# Side-chain choices in a minibinder for a peptidase domain protein

The target is a peptidase domain protein from Methanomicrobiaceae.

Target sequence: MITCTASAQIIEEKNGYIVRSGYDVEEETGVLSMNSLASSLYSIRQGDINYHSNYVSSGKTLITYDVDWGDSDNDLGLQVVTPDGTYLGYYHDSIDGSTDGRIYLEISNPGDLSSGSWKGRVRGYSVSGTEYYDWEVIAA

Starting binder sequence: SEKEKRLREAKRRLRRALHEGTASKAEVRRMVREVREAFEEALEENRHDARYVWIARIYVGEVLKEAEAYLAAN

All structures and changes in binding described here are computed predictions, and none has been checked by experiment.

## The start of helix 1

The first candidate carries E4→Q in the binder's helix 1, where E4 forms a salt bridge with target R102. If we introduce this mutation, the prediction is tighter binding. Q4 gives up the bridge and only grazes target Y23, so its contacts do not explain the gain. Shedding a negative charge may help near a largely acidic target surface. This candidate becomes the running best.

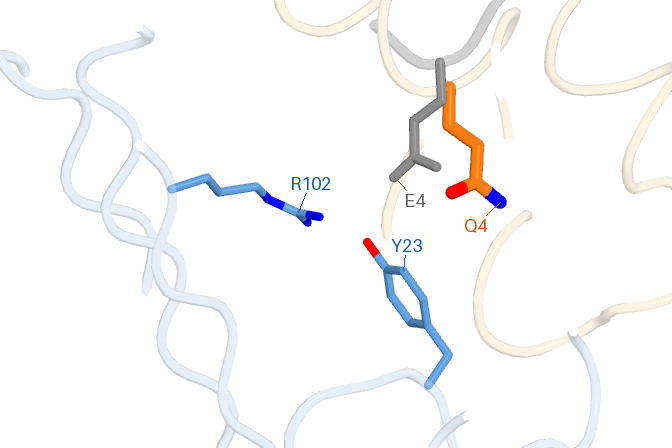
E4→Q near target Y23 and R102, with the old side chain in gray, the new one in orange and target residues in blue. In every panel, a dashed line is a polar contact in that particular model; the text follows the consensus of the predictions, so the two can differ.

## The face of helix 3

The next candidate combines I58→T/Y59→I. Binder I58 rests against target M34 and I138, while Y59 lies across target D66, E136 and I138. With both mutations, the binder is predicted to hold the target about as tightly. T58 just brushes target S36, and I59 keeps only target E136. Binder W54 gains contacts with target N35 and I138, and binder E62 a hydrogen bond to target S39, which may offset losses here and elsewhere. Neither mutation is kept.

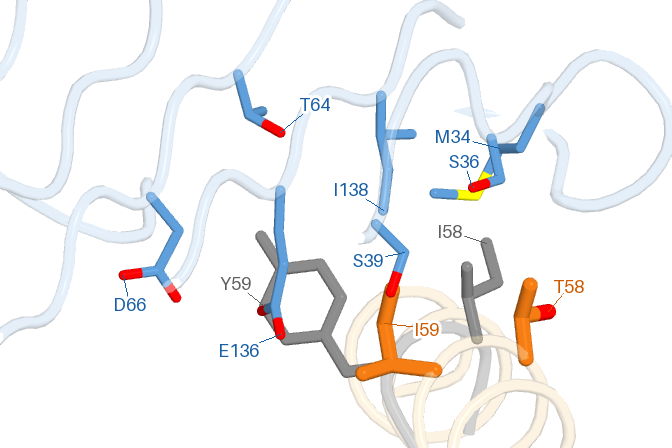
I58→T/Y59→I with target M34, S36, D66, E136 and I138.

R51→E/I58→D again changes the isoleucine beside target M34 and I138. It also replaces an arginine that forms a salt bridge with target E106, hydrogen-bonds to the backbone of target E27 and touches target M34 and L62. The computed verdict is a large loss of binding, and the binder can no longer be placed reliably. Charge repulsion at position 51 and a carboxylate against nonpolar side chains at 58 could both contribute.

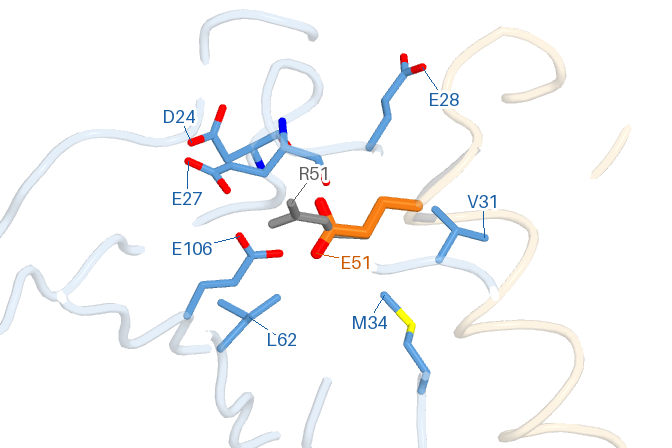
R51→E from the double mutant, overlaid on the earlier design's pose near target E27, M34, L62 and E106.

## Charged side chains across helices 1 and 3

In R15→N/E62→L, both original residues meet target S39. Binder R15 hydrogen-bonds to it, touches target S40 and L41, and forms salt bridges with target D134 and E136. If we introduce the pair, we can expect much looser binding. No dependable bound structure emerges. The loss of the arginine's salt bridges is a plausible cause, though this candidate cannot separate the two mutations.

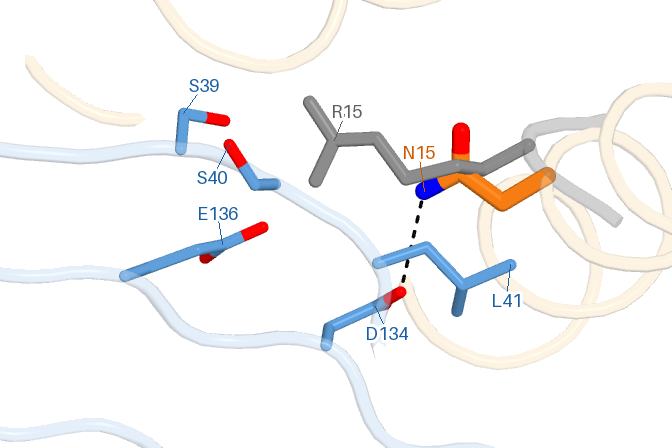
R15→N from the double mutant, with target S39, S40, L41, D134 and E136.

K11→I/R12→I changes adjacent basic residues. Binder K11 pairs with target D134 and E136, while R12 pairs with target D68 and lies along target W69 and G70. With the two isoleucines, the modelled binder holds the target far less tightly, and its placement is uncertain. Isoleucine cannot form salt bridges, which probably matters on this acidic patch, but each position's share of the loss is unknown.

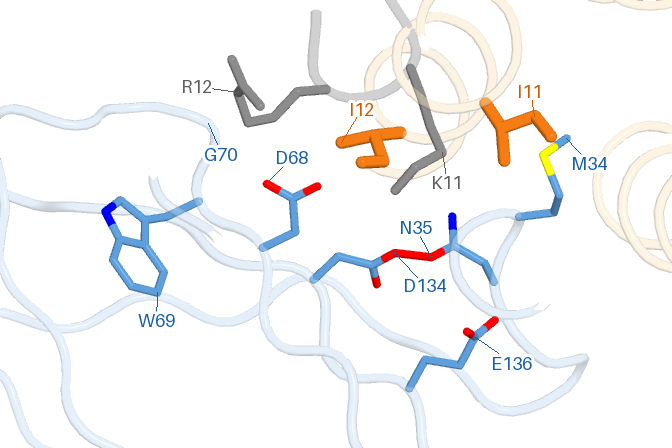
K11→I/R12→I with target D68, W69, G70, D134 and E136.

R51→Y puts an aromatic ring in place of the arginine that reaches target E106 and the backbone of target E27. The predicted result is a large loss of binding. Y51 still touches target M34, L62 and E106 and adds target Y23, but the salt bridge and backbone hydrogen bond are gone. Filling the space seems a poor substitute for these polar interactions.

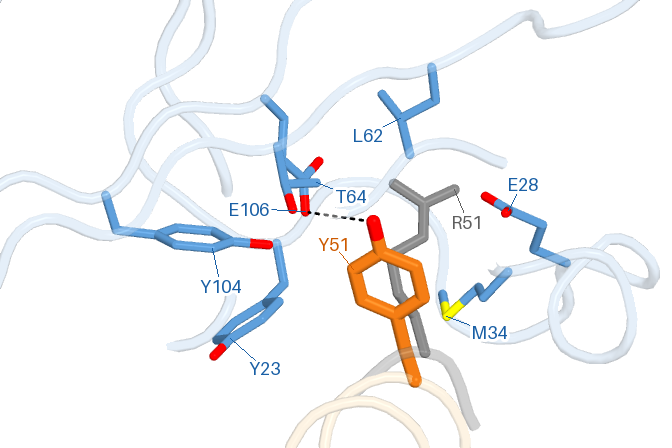
R51→Y among target Y23, M34, L62 and E106.

R51→E, now on its own, reverses the charge facing target E106. If we make this mutation, the computation gives much looser binding, with no trustworthy arrangement of the complex. Repulsion between the two glutamates is a likely reason. The charge reversal is therefore damaging without I58→D, whose own effect remains unknown.

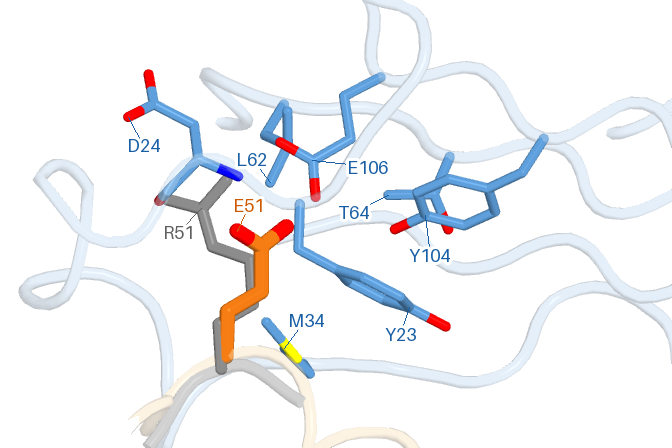
R51→E overlaid on the earlier design's pose, with target D24, M34, L62 and E106.

Back on helix 1, R8→Y replaces an arginine that bridges to target D68 and D100 while lying against the like-charged target R102. With tyrosine here, the binder is predicted to bind far less tightly, and its position on the target is unresolved. Attraction to the aspartates apparently outweighs the cost of having two arginines close together.

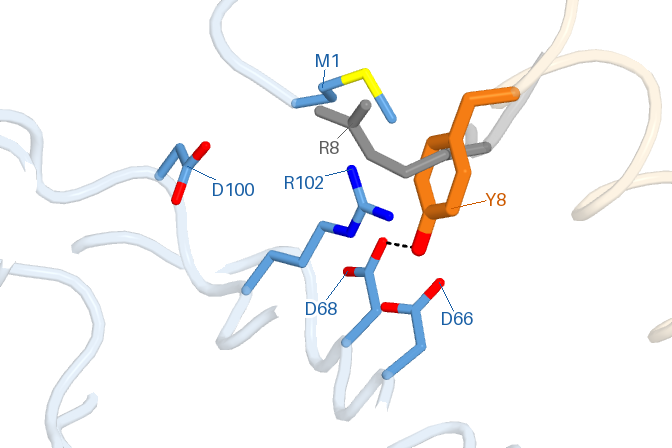
R8→Y near target D68, D100 and R102.

R12→K/R15→P alters the arginine paired with target D68 and the one paired with target D134 and E136. The prediction for this pair is a large loss of binding, with no reliable structure to inspect. Lysine preserves the charge, whereas proline removes it and tends to disrupt helices. R15→P is thus the likelier cause, although neither mutation is isolated. The running best still carries only E4→Q.

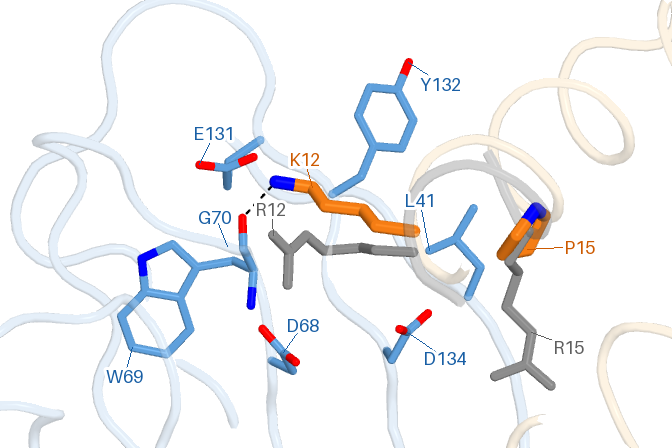
R12→K/R15→P with target L41, D68, W69, G70 and D134.

## Around target M34 and S39

I55→S shortens a helix 3 side chain nestled among target Y23, M34 and I138. If we introduce the serine, looser binding is expected. S55 retains only a glancing contact with target M34, and binder R51 loses its close packing against target E106. Serine is probably too small and polar to cover this hydrophobic patch.

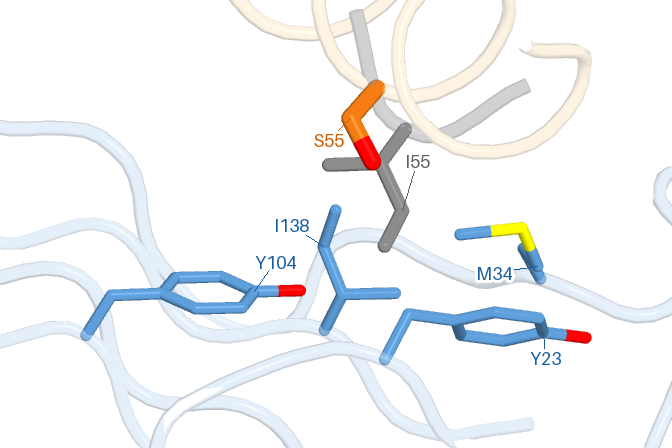
I55→S with target Y23, M34, Y104 and I138.

I55→T replaces the same isoleucine, between target Y23, M34 and I138. With threonine, the binder appears in the prediction to bind about as tightly as the running best. T55 keeps its contacts with target Y23 and I138. Unlike serine, threonine shares isoleucine's β-branched shape, and its methyl group may preserve enough of the packing. The running best retains I55.

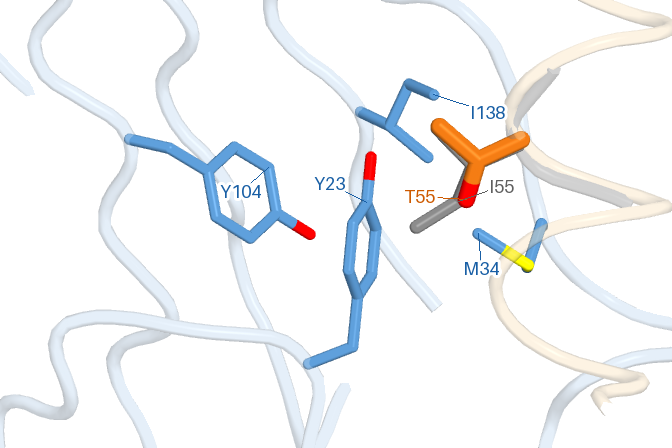
I55→T with target Y23, M34, Y104 and I138.

R15→N by itself removes the helix 1 arginine that hydrogen-bonds to target S39 and bridges to target D134 and E136. The computed outcome is a large loss of binding, and no convincing complex is found. Asparagine is neutral and presumably too short to span these partners. This mutation is enough to cause a loss like that of R15→N/E62→L, leaving the effect of E62→L open.

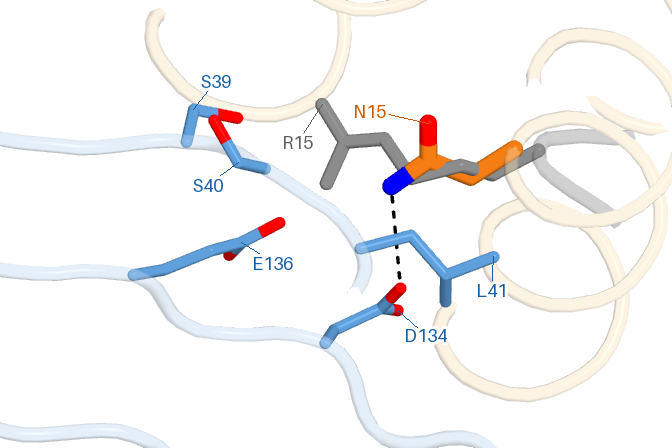
R15→N with target S39, S40, L41, D134 and E136.

W54→Q exchanges a helix 3 tryptophan that lies over target loop residues V31, L32 and M34 and hydrogen-bonds to the V31 backbone. If we introduce glutamine, the predicted binding is tighter. Q54 hydrogen-bonds to the backbone of target L32 and stays against target M34. Binder E62 gains contact with target S36, while binder R51 loses packing against target M34 and E106. A slim, flexible amide may suit the loop's backbone better than a bulky ring. W54→Q joins E4→Q in the running best.

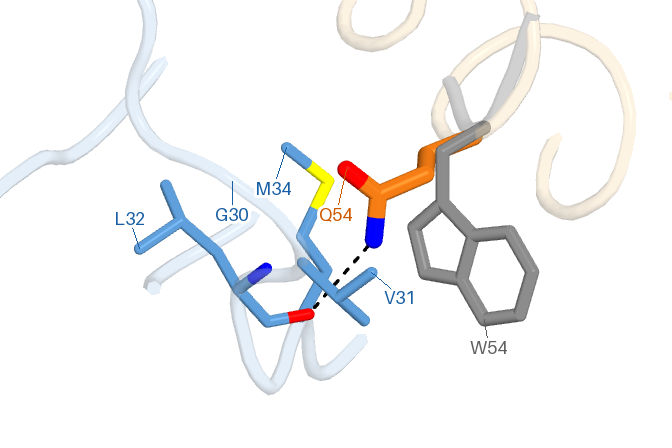
W54→Q beside target G30, V31, L32 and M34.

D49→V/E62→N changes two separate sites. Binder D49, in the loop before helix 3, scarcely reaches target V25, and binder E62 sits against target S36 and S39. The predicted effect on binding is a gain. V49 nestles against target T5 and V25, and N62 hydrogen-bonds to both serines. Binder R51 regains its packing against target E106, and binder I55 reaches target Y104. Better packing, new hydrogen bonds and less negative charge could all contribute. Both mutations enter the running best.

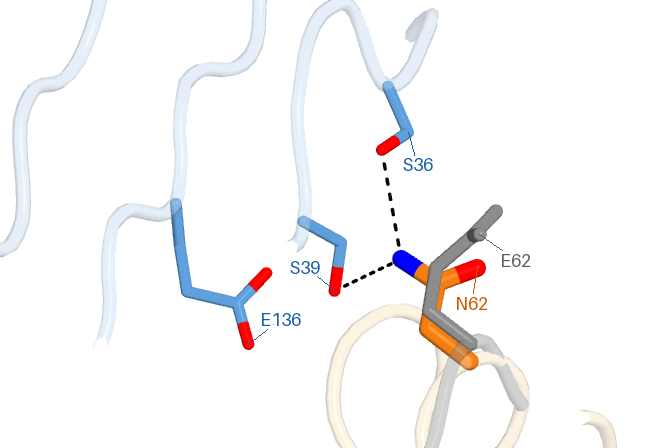
E62→N with target S36, S39 and E136.

## Helix 1 and the loop before helix 3

R12→N/H19→I replaces the arginine that pairs with target D68 and touches target G70, along with the histidine resting on target L41. With these mutations, the binder is expected to bind less tightly. N12 hydrogen-bonds to target D68, I19 still meets target L41, and binder R8 picks up a salt bridge to target D68. The lost charge at position 12 may be responsible, but a cost from I19 cannot be excluded.

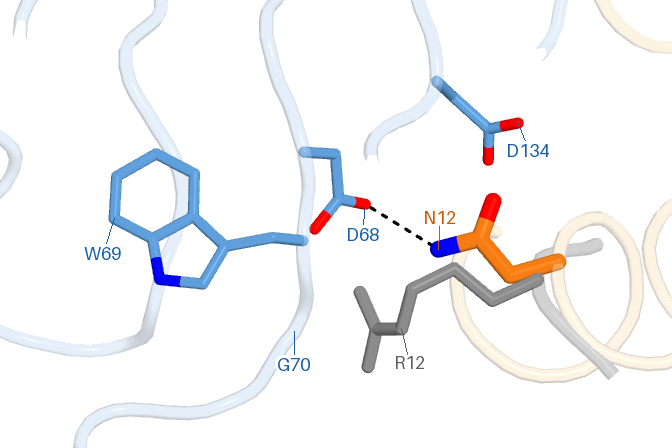
R12→N with target D68, W69, G70 and D134.

Q4→F changes a glutamine that, in the current running best, hydrogen-bonds to target T5. If we introduce phenylalanine, the modelled binding loosens. F4 finds no lasting contact with the target. Binder I55 loses touch with target Y104, although binder R8 gains a bridge to target D68. The ring seems to offer nothing in return for the lost hydrogen bond, and Q4 stays.

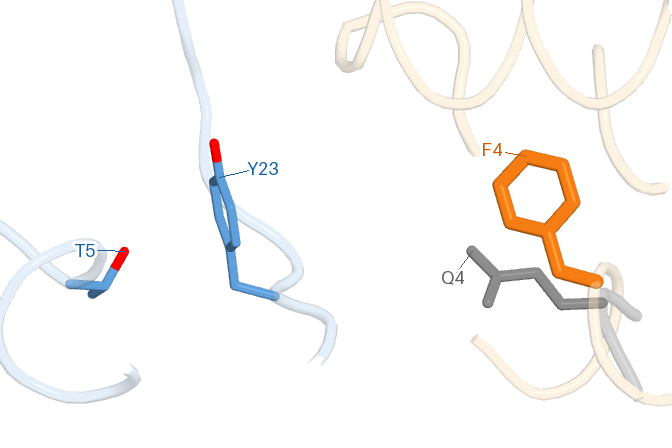
Q4→F near target T5 and Y23.

V49→S replaces the loop valine that contacts target T5 and V25. With serine, the binder is predicted to bind about as tightly, even though S49 only skims target V25. Valine's packing therefore seems to add little. The earlier gain from D49→V/E62→N may owe more to N62 or to the removal of the aspartate. The running best keeps V49.

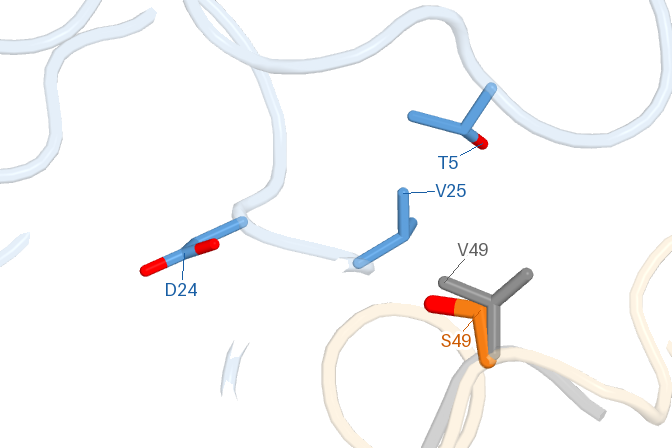
V49→S near target T5, D24 and V25.

R8→W replaces an arginine that now bridges to target D100 and lies alongside target R102. The computed result is a loss of binding. W8 stays against target R102 but has no salt bridge. As with tyrosine at this position, an aromatic ring apparently cannot make up for the missing positive charge, and R8 is retained.

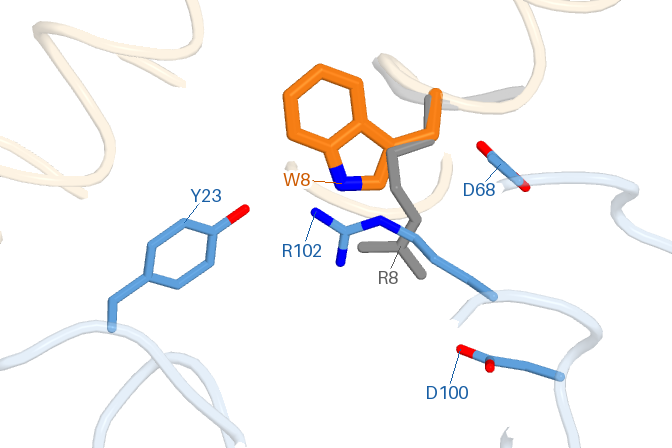
R8→W with target Y23, D68, D100 and R102.

## The whole interface

The best design overall carries E4→Q/D49→V/W54→Q/E62→N. It is predicted to bind far better than the starting design, and its interface is modelled with confidence.

Final binder sequence: SEKQKRLREAKRRLRRALHEGTASKAEVRRMVREVREAFEEALEENRHVARYVQIARIYVGNVLKEAEAYLAAN

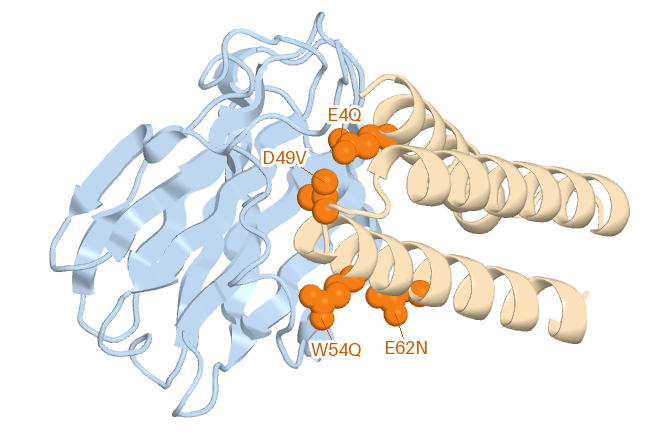
The final complex, with the target in pale blue, the binder in pale orange and the side chains that differ from the start as orange spheres.

The predictions favor a binder that meets this target's acidic residues with long, positively charged side chains. The clearest cases are binder R8 at target D100, R15 at target D134 and E136, and R51 at target E106. Binder K11 and R12 appear to serve the same role, though they are changed only in double mutants.

Against target Y23, M34 and I138, the predictions favor a branched side chain at binder position 55, either isoleucine or threonine. Binder I58 and Y59 extend this packing but tolerate a joint change to threonine and isoleucine, and position 49 accepts valine or serine. Neutral amides are favored where the target offers hydroxyl or backbone groups: binder Q4 at target T5, Q54 at target L32 and, less certainly, N62 at target S36 and S39.

The changes to avoid in the binder, on this computed evidence, are aromatic rings at positions 4, 8 and 51, a negative charge at 51, a side chain as small as serine at 55, and a short neutral residue in place of R15.